# Reading a minibinder's interface with a HIRAN domain-containing protein

We began with a helical minibinder of 80 residues, set against a HIRAN domain-containing protein from Curtobacterium.

The starting binder: SKLEIILEAAEELAEDEDIEEEDFEDDLLTIILVFEYYAEIFGFPLGGYYMREFDNSSNKREVLESLIEKIREFIEELRQ

The target: MHDQALWFEEETTGQLVNVANGKLRSLGLWTGQLRGTEYLALIIKHADLSPGAALSLVREPDNEADPYAVCVHADAGPVGYVNKRMARPLAKELDAGVSLRAVSLGGRRWMAADPDVVAWLLGRRT

Structure prediction before any mutation:
Amino acid sequence: MHDQALWFEEETTGQLVNVANGKLRSLGLWTGQLRGTEYLALIIKHADLSPGAALSLVREPDNEADPYAVCVHADAGPVGYVNKRMARPLAKELDAGVSLRAVSLGGRRWMAADPDVVAWLLGRRT
Amino acid sequence: SKLEIILEAAEELAEDEDIEEEDFEDDLLTIILVFEYYAEIFGFPLGGYYMREFDNSSNKREVLESLIEKIREFIEELRQ
């Protein structure tokens, strides 16, 4: 352990933390690129995926490929999936009833966070 | 500090040589979003510069290295 790692010790209580996303999840922000889009092209073409457009994170616990699957829905329907590494911890948050607001960042990019954080971001971008 | 958390996450991503490219890109996008959000809160909006670099670059690791240097620079400016 060295001095520049004090951040890690203050945020852990002996729990195993996913290094790739664990630190950023403590800030309450989720984002990524839509996955599994190849056979959703018509829905995506007609969906509003402009920056700030509302999205829904929809759990698919019966998905045979992945019981932690999180589908992303736009106004026109399903537009893709959260990547598998992120989907597992995000699914646990959603199943626990954590309030997250999701919006498009433009193109196939999405984000989700506390509704107040999203509202702040949208207010600055308009 | 939030910026130090962001920097450490970015540095750890840069050191991860085994990560799949799609996962690297999603983690990088996360770092960009969080940094642009906090930079704007601190009064130094980036105007989406790193989001455009992400979209346009054929070498995402170069984008990450540039981002790391910018985060370090910004932390130093706030300490003054």

Both the structures and the effect of each change were inferred from computed predictions, with nothing measured.

The binder's first helix lay against target K23, L24 and L27. Its second helix began with acidic residues facing target R35 and R85, crossed a nonpolar stretch, and reached target W120. From the third helix, D55 formed a salt bridge with target R109. Each step made one change to the best binder so far, which we'll call the parent.

## 1. I19→L

Changing I19→L made no appreciable difference to the prediction. This binder loop residue had no consistent partner as isoleucine, whereas leucine rested against target R85. So an added contact need not improve a design, and the parent stayed.

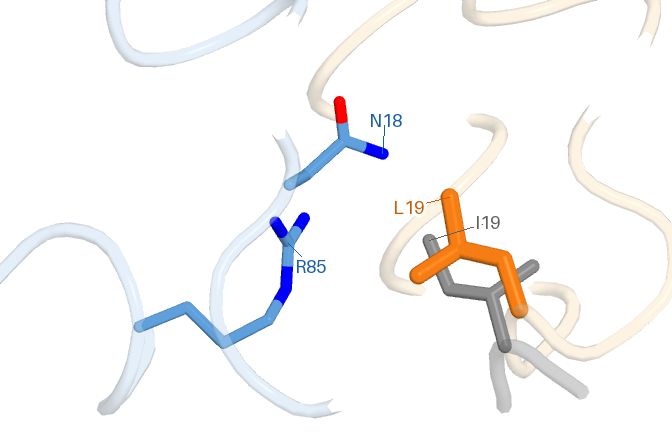
Binder I19→L near target N18 and R85, with the old side chain gray, the new one orange and target residues blue. Only one of the repeated predictions is pictured each time, with dashes for its possible hydrogen bonds; the description keeps to bonds found in a majority of the models.

## 2. A9→W

A9→W was computed to be unfavorable. The small alanine on the first helix had sat against target L24, and with tryptophan the binder could not be placed reliably. The large ring probably needed more room than this spot offered.

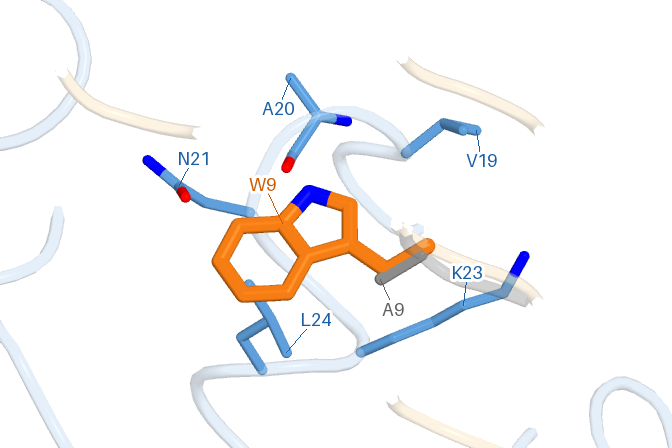
Binder A9→W, laid onto the parent's pose, near target A20, K23 and L24.

## 3. F54→L

The calculation was indifferent to F54→L, and the change was not kept. On the third helix, phenylalanine had only grazed target Q33, and leucine only grazed target R109. Neither side chain seemed to contribute much.

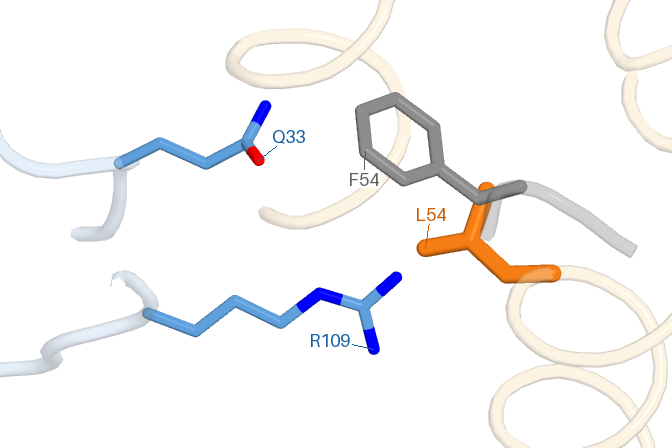
Binder F54→L beside target Q33 and R109.

## 4. Y37→K

Y37→K brought a large predicted gain and became the new parent. Tyrosine, on the second helix, had lain against target V117, W120 and L121. Lysine kept the last two contacts and added hydrogen bonds to the target backbone at W120 and G123. Its chemistry plausibly suited this helix end, with a flexible carbon chain for packing and a charged tip for exposed carbonyls.

Far away, binder E15 now met target L6, and binder D16 hydrogen-bonded to target W7, although the salt bridge from binder D23 to target R35 was lost. The benefit may therefore have been spread across the interface.

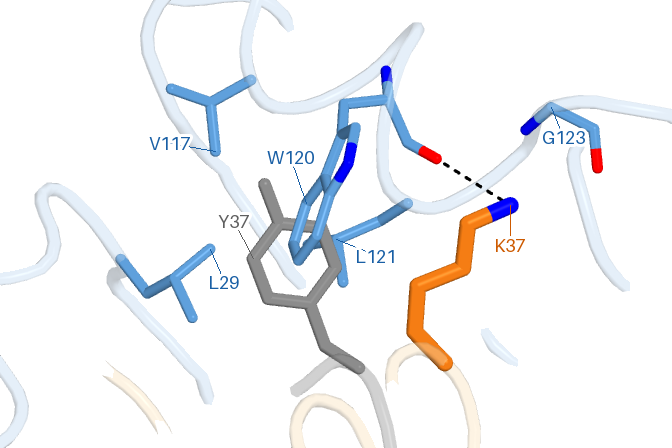
Binder Y37→K among target V117, W120, L121 and G123.

## 5. I6→V

The calculation strongly disfavored I6→V. In the parent, this first-helix isoleucine had merely brushed target L24 and L27. Valine actually made fuller contact with L27, so local packing did not explain the result. Binder E15 and D16 lost their hold on target L6 and W7, perhaps because the helix sat differently.

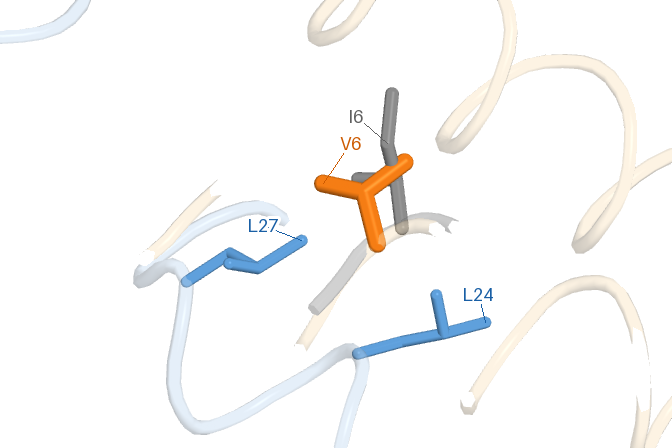
Binder I6→V beside target L24 and L27.

## 6. L29→F

Binder L29→F gave a predicted loss. Leucine on the second helix had fitted against target G32 and R109, while phenylalanine traded G32 for target L105. The distant contacts with target L6 and W7 also disappeared. A glycine lets a helix approach closely, and the rigid ring may have suited that close fit less well.

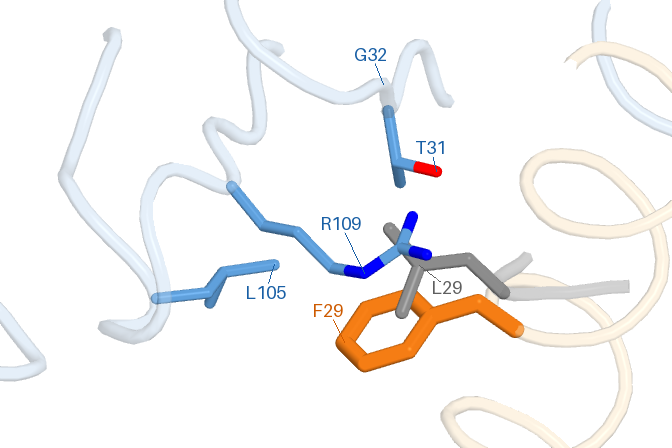
Binder L29→F near target G32, L105 and R109.

## 7. E36→S

E36→S was computed to be highly unfavorable. Neither side chain at this second-helix position touched the target consistently, so direct contacts offered no explanation. The first helix did lose contacts with target L6, A20 and K23, which suggested an indirect effect.

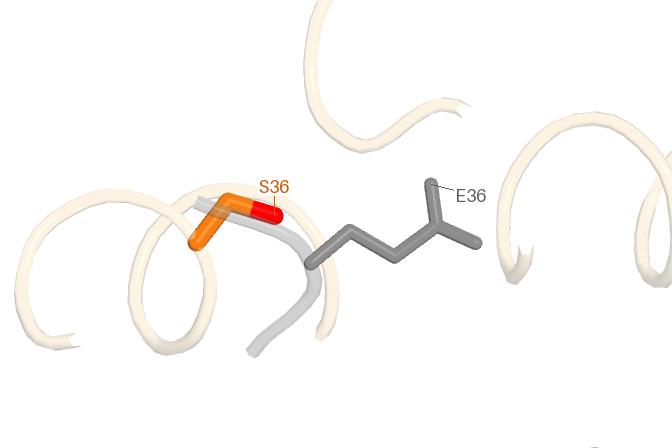
Binder E36→S, with no target residue near enough to be drawn.

## 8. V34→A

A large predicted loss followed V34→A. Valine and alanine alike only skimmed target L27 and L29 from the second helix. Elsewhere, binder A9 left target A20, and binder D16 lost its hydrogen bond to target W7. Valine's bulk may have helped position the helices, though its own target contacts could not account for the loss.

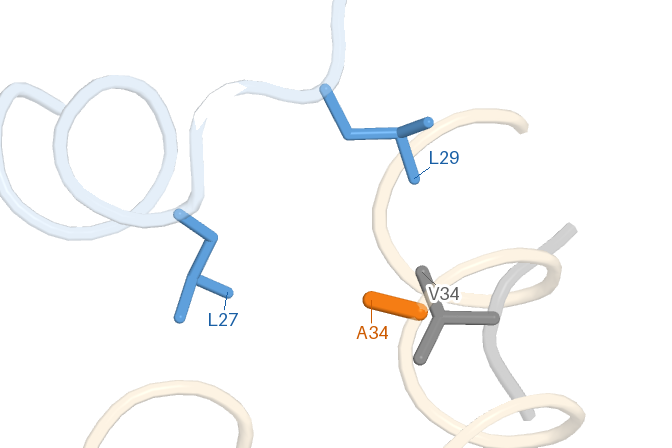
Binder V34→A beside target L27 and L29.

## 9. M51→R

M51→R was heavily disfavored by the calculation. Methionine on the third helix had leaned on target R109, and the arginine variant had no dependable placement. Putting one positive charge beside another was a likely cause.

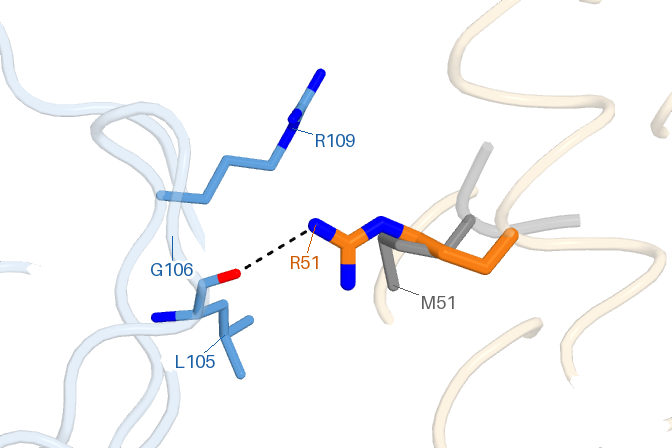
Binder M51→R near target L105, G106 and R109.

## 10. D26→H

With D26→H, the predicted loss was large. Consider how much this second-helix aspartate had done. It formed a salt bridge with target R35, hydrogen-bonded to target N83 and the backbone of Q33, and nestled against target G32. With histidine, the binding arrangement became uncertain. A bulkier, mostly neutral ring presumably could not replace a carboxylate serving so many partners.

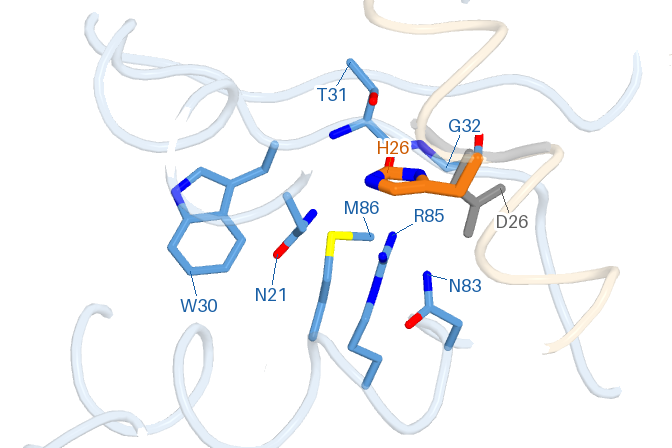
Binder D26→H, laid onto the parent's pose, near target T31, G32, N83 and R85.

## 11. E15→N

E15→N came out as strongly unfavorable in the calculation. Glutamate at the end of the first helix had rested on target L6, but asparagine found no lasting contact. Neighboring binder D16 also lost its hydrogen bond to target W7. The shorter side chain may have lacked the reach, although charge and helix preference changed too.

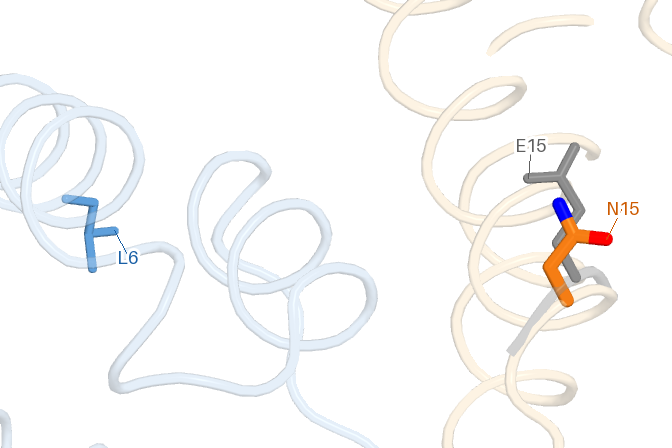
Binder E15→N beside target L6.

## 12. K37→W

K37→W produced a steep predicted loss. Tryptophan lay against target V117 and W120, but lysine's hydrogen bonds to the target backbone were gone and the binder shifted. A new salt bridge from binder E40 to target R124 did not rescue it. Extra nonpolar surface seemed a poor substitute for those hydrogen bonds.

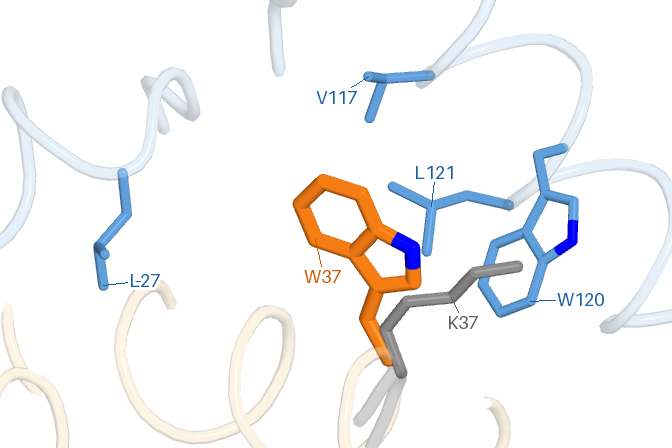
Binder K37→W, with the parent laid onto the new pose, near target V117, W120 and L121.

## 13. D27→T

The calculation disfavored D27→T by a wide margin. This second-helix aspartate had hydrogen-bonded to target N18 and N21, touched target L24 and paired with target R85. Threonine retained only packing against N21. Losing the carboxylate most likely dismantled that polar network.

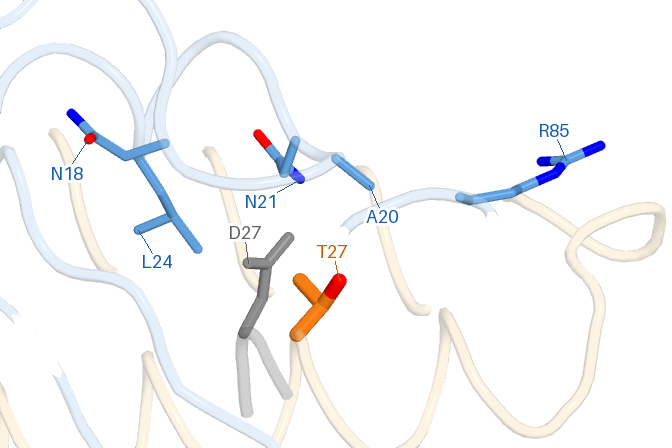
Binder D27→T among target N18, N21, L24 and R85.

## 14. E12→D

E12→D was computed to be favorable, and it joined K37 in the parent. Both acids, on the first helix, touched target L6 and formed a salt bridge with target K23. Aspartate, however, met target A20 in place of V19, and binder L13 also reached A20. The shorter side chain may have let the helix settle closer while preserving the charge pair.

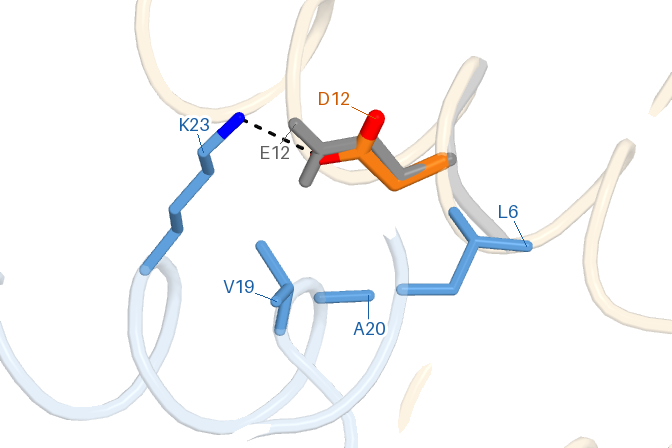
Binder E12→D among target L6, V19, A20 and K23.

## 15. K37→Y

K37→Y, which restored the starting residue, meant a large predicted loss. Tyrosine again covered target V117, W120 and L121, without the hydrogen bond to the W120 backbone. Binder D12 and L13 also lost contact with target L6 and A20, respectively. Lysine's advantage thus held with D12 present.

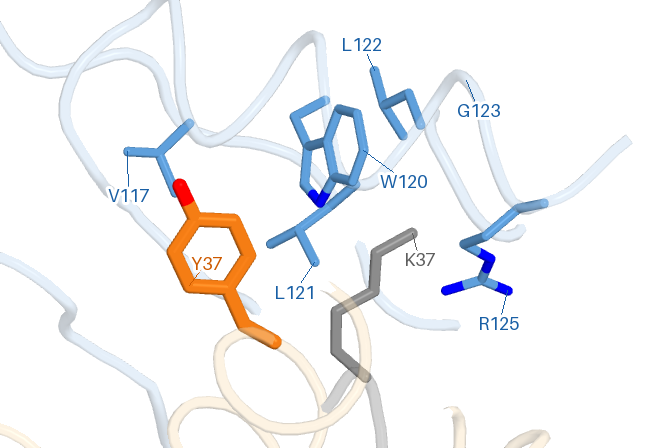
Binder K37→Y near target V117, W120, L121 and G123.

## 16. L29→F

Tried on the current parent, binder L29→F was computed to be very unfavorable. The ring again exchanged target G32 for L105. This time binder E25 and D26 lost hydrogen bonds to target Q33, and binder E22 lost one to target R35. Disturbing that nearby network could explain the size of the penalty.

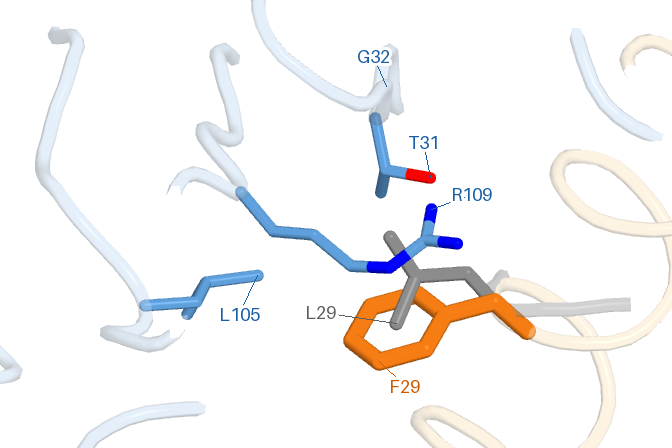
Binder L29→F beside target T31, G32, L105 and R109.

## 17. K37→M

K37→M was sharply disfavored by the calculation. Methionine resembles lysine in length and flexibility, and it kept the contacts with target W120 and L121. It could not donate the hydrogen bond to the backbone, however, and contacts with target L6 and A20 fell away. That pointed to lysine's charged tip as the important feature.

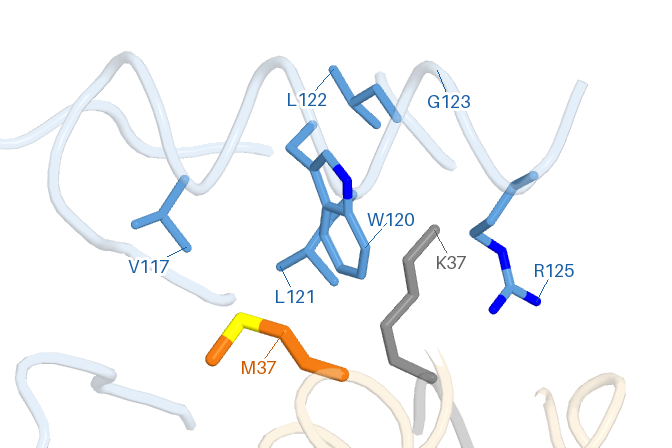
Binder K37→M near target W120, L121 and G123.

## What the target asked of a binder

The best design carried Y37→K and E12→D, a large predicted gain over the start, with a confidently modelled interface.

Its sequence: SKLEIILEAAEDLAEDEDIEEEDFEDDLLTIILVFEKYAEIFGFPLGGYYMREFDNSSNKREVLESLIEKIREFIEELRQ

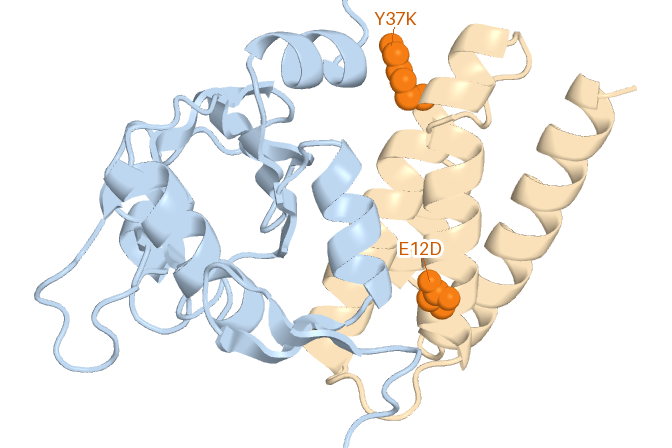
The final complex, with the target pale blue, the binder pale orange and the changed side chains, D12 and K37, as orange spheres.

So what should we take away? The predictions favored aspartates at binder positions 26 and 27, facing target R35, R85 and their polar neighbors. At binder position 37 they favored lysine, which both packed against target W120 and bonded to its backbone, over tyrosine, tryptophan or methionine. On the first helix they preferred the short acid D12 opposite target K23, a small A9, and E15 reaching target L6.

Beside target R109, the calculation favored flexible nonpolar side chains, binder L29 and M51. It disfavored rings at binder positions 9, 26 and 29, and arginine at 51. It also disfavored trimming binder I6, V34 or E36, so even residues that hardly met the target were not safe to shrink.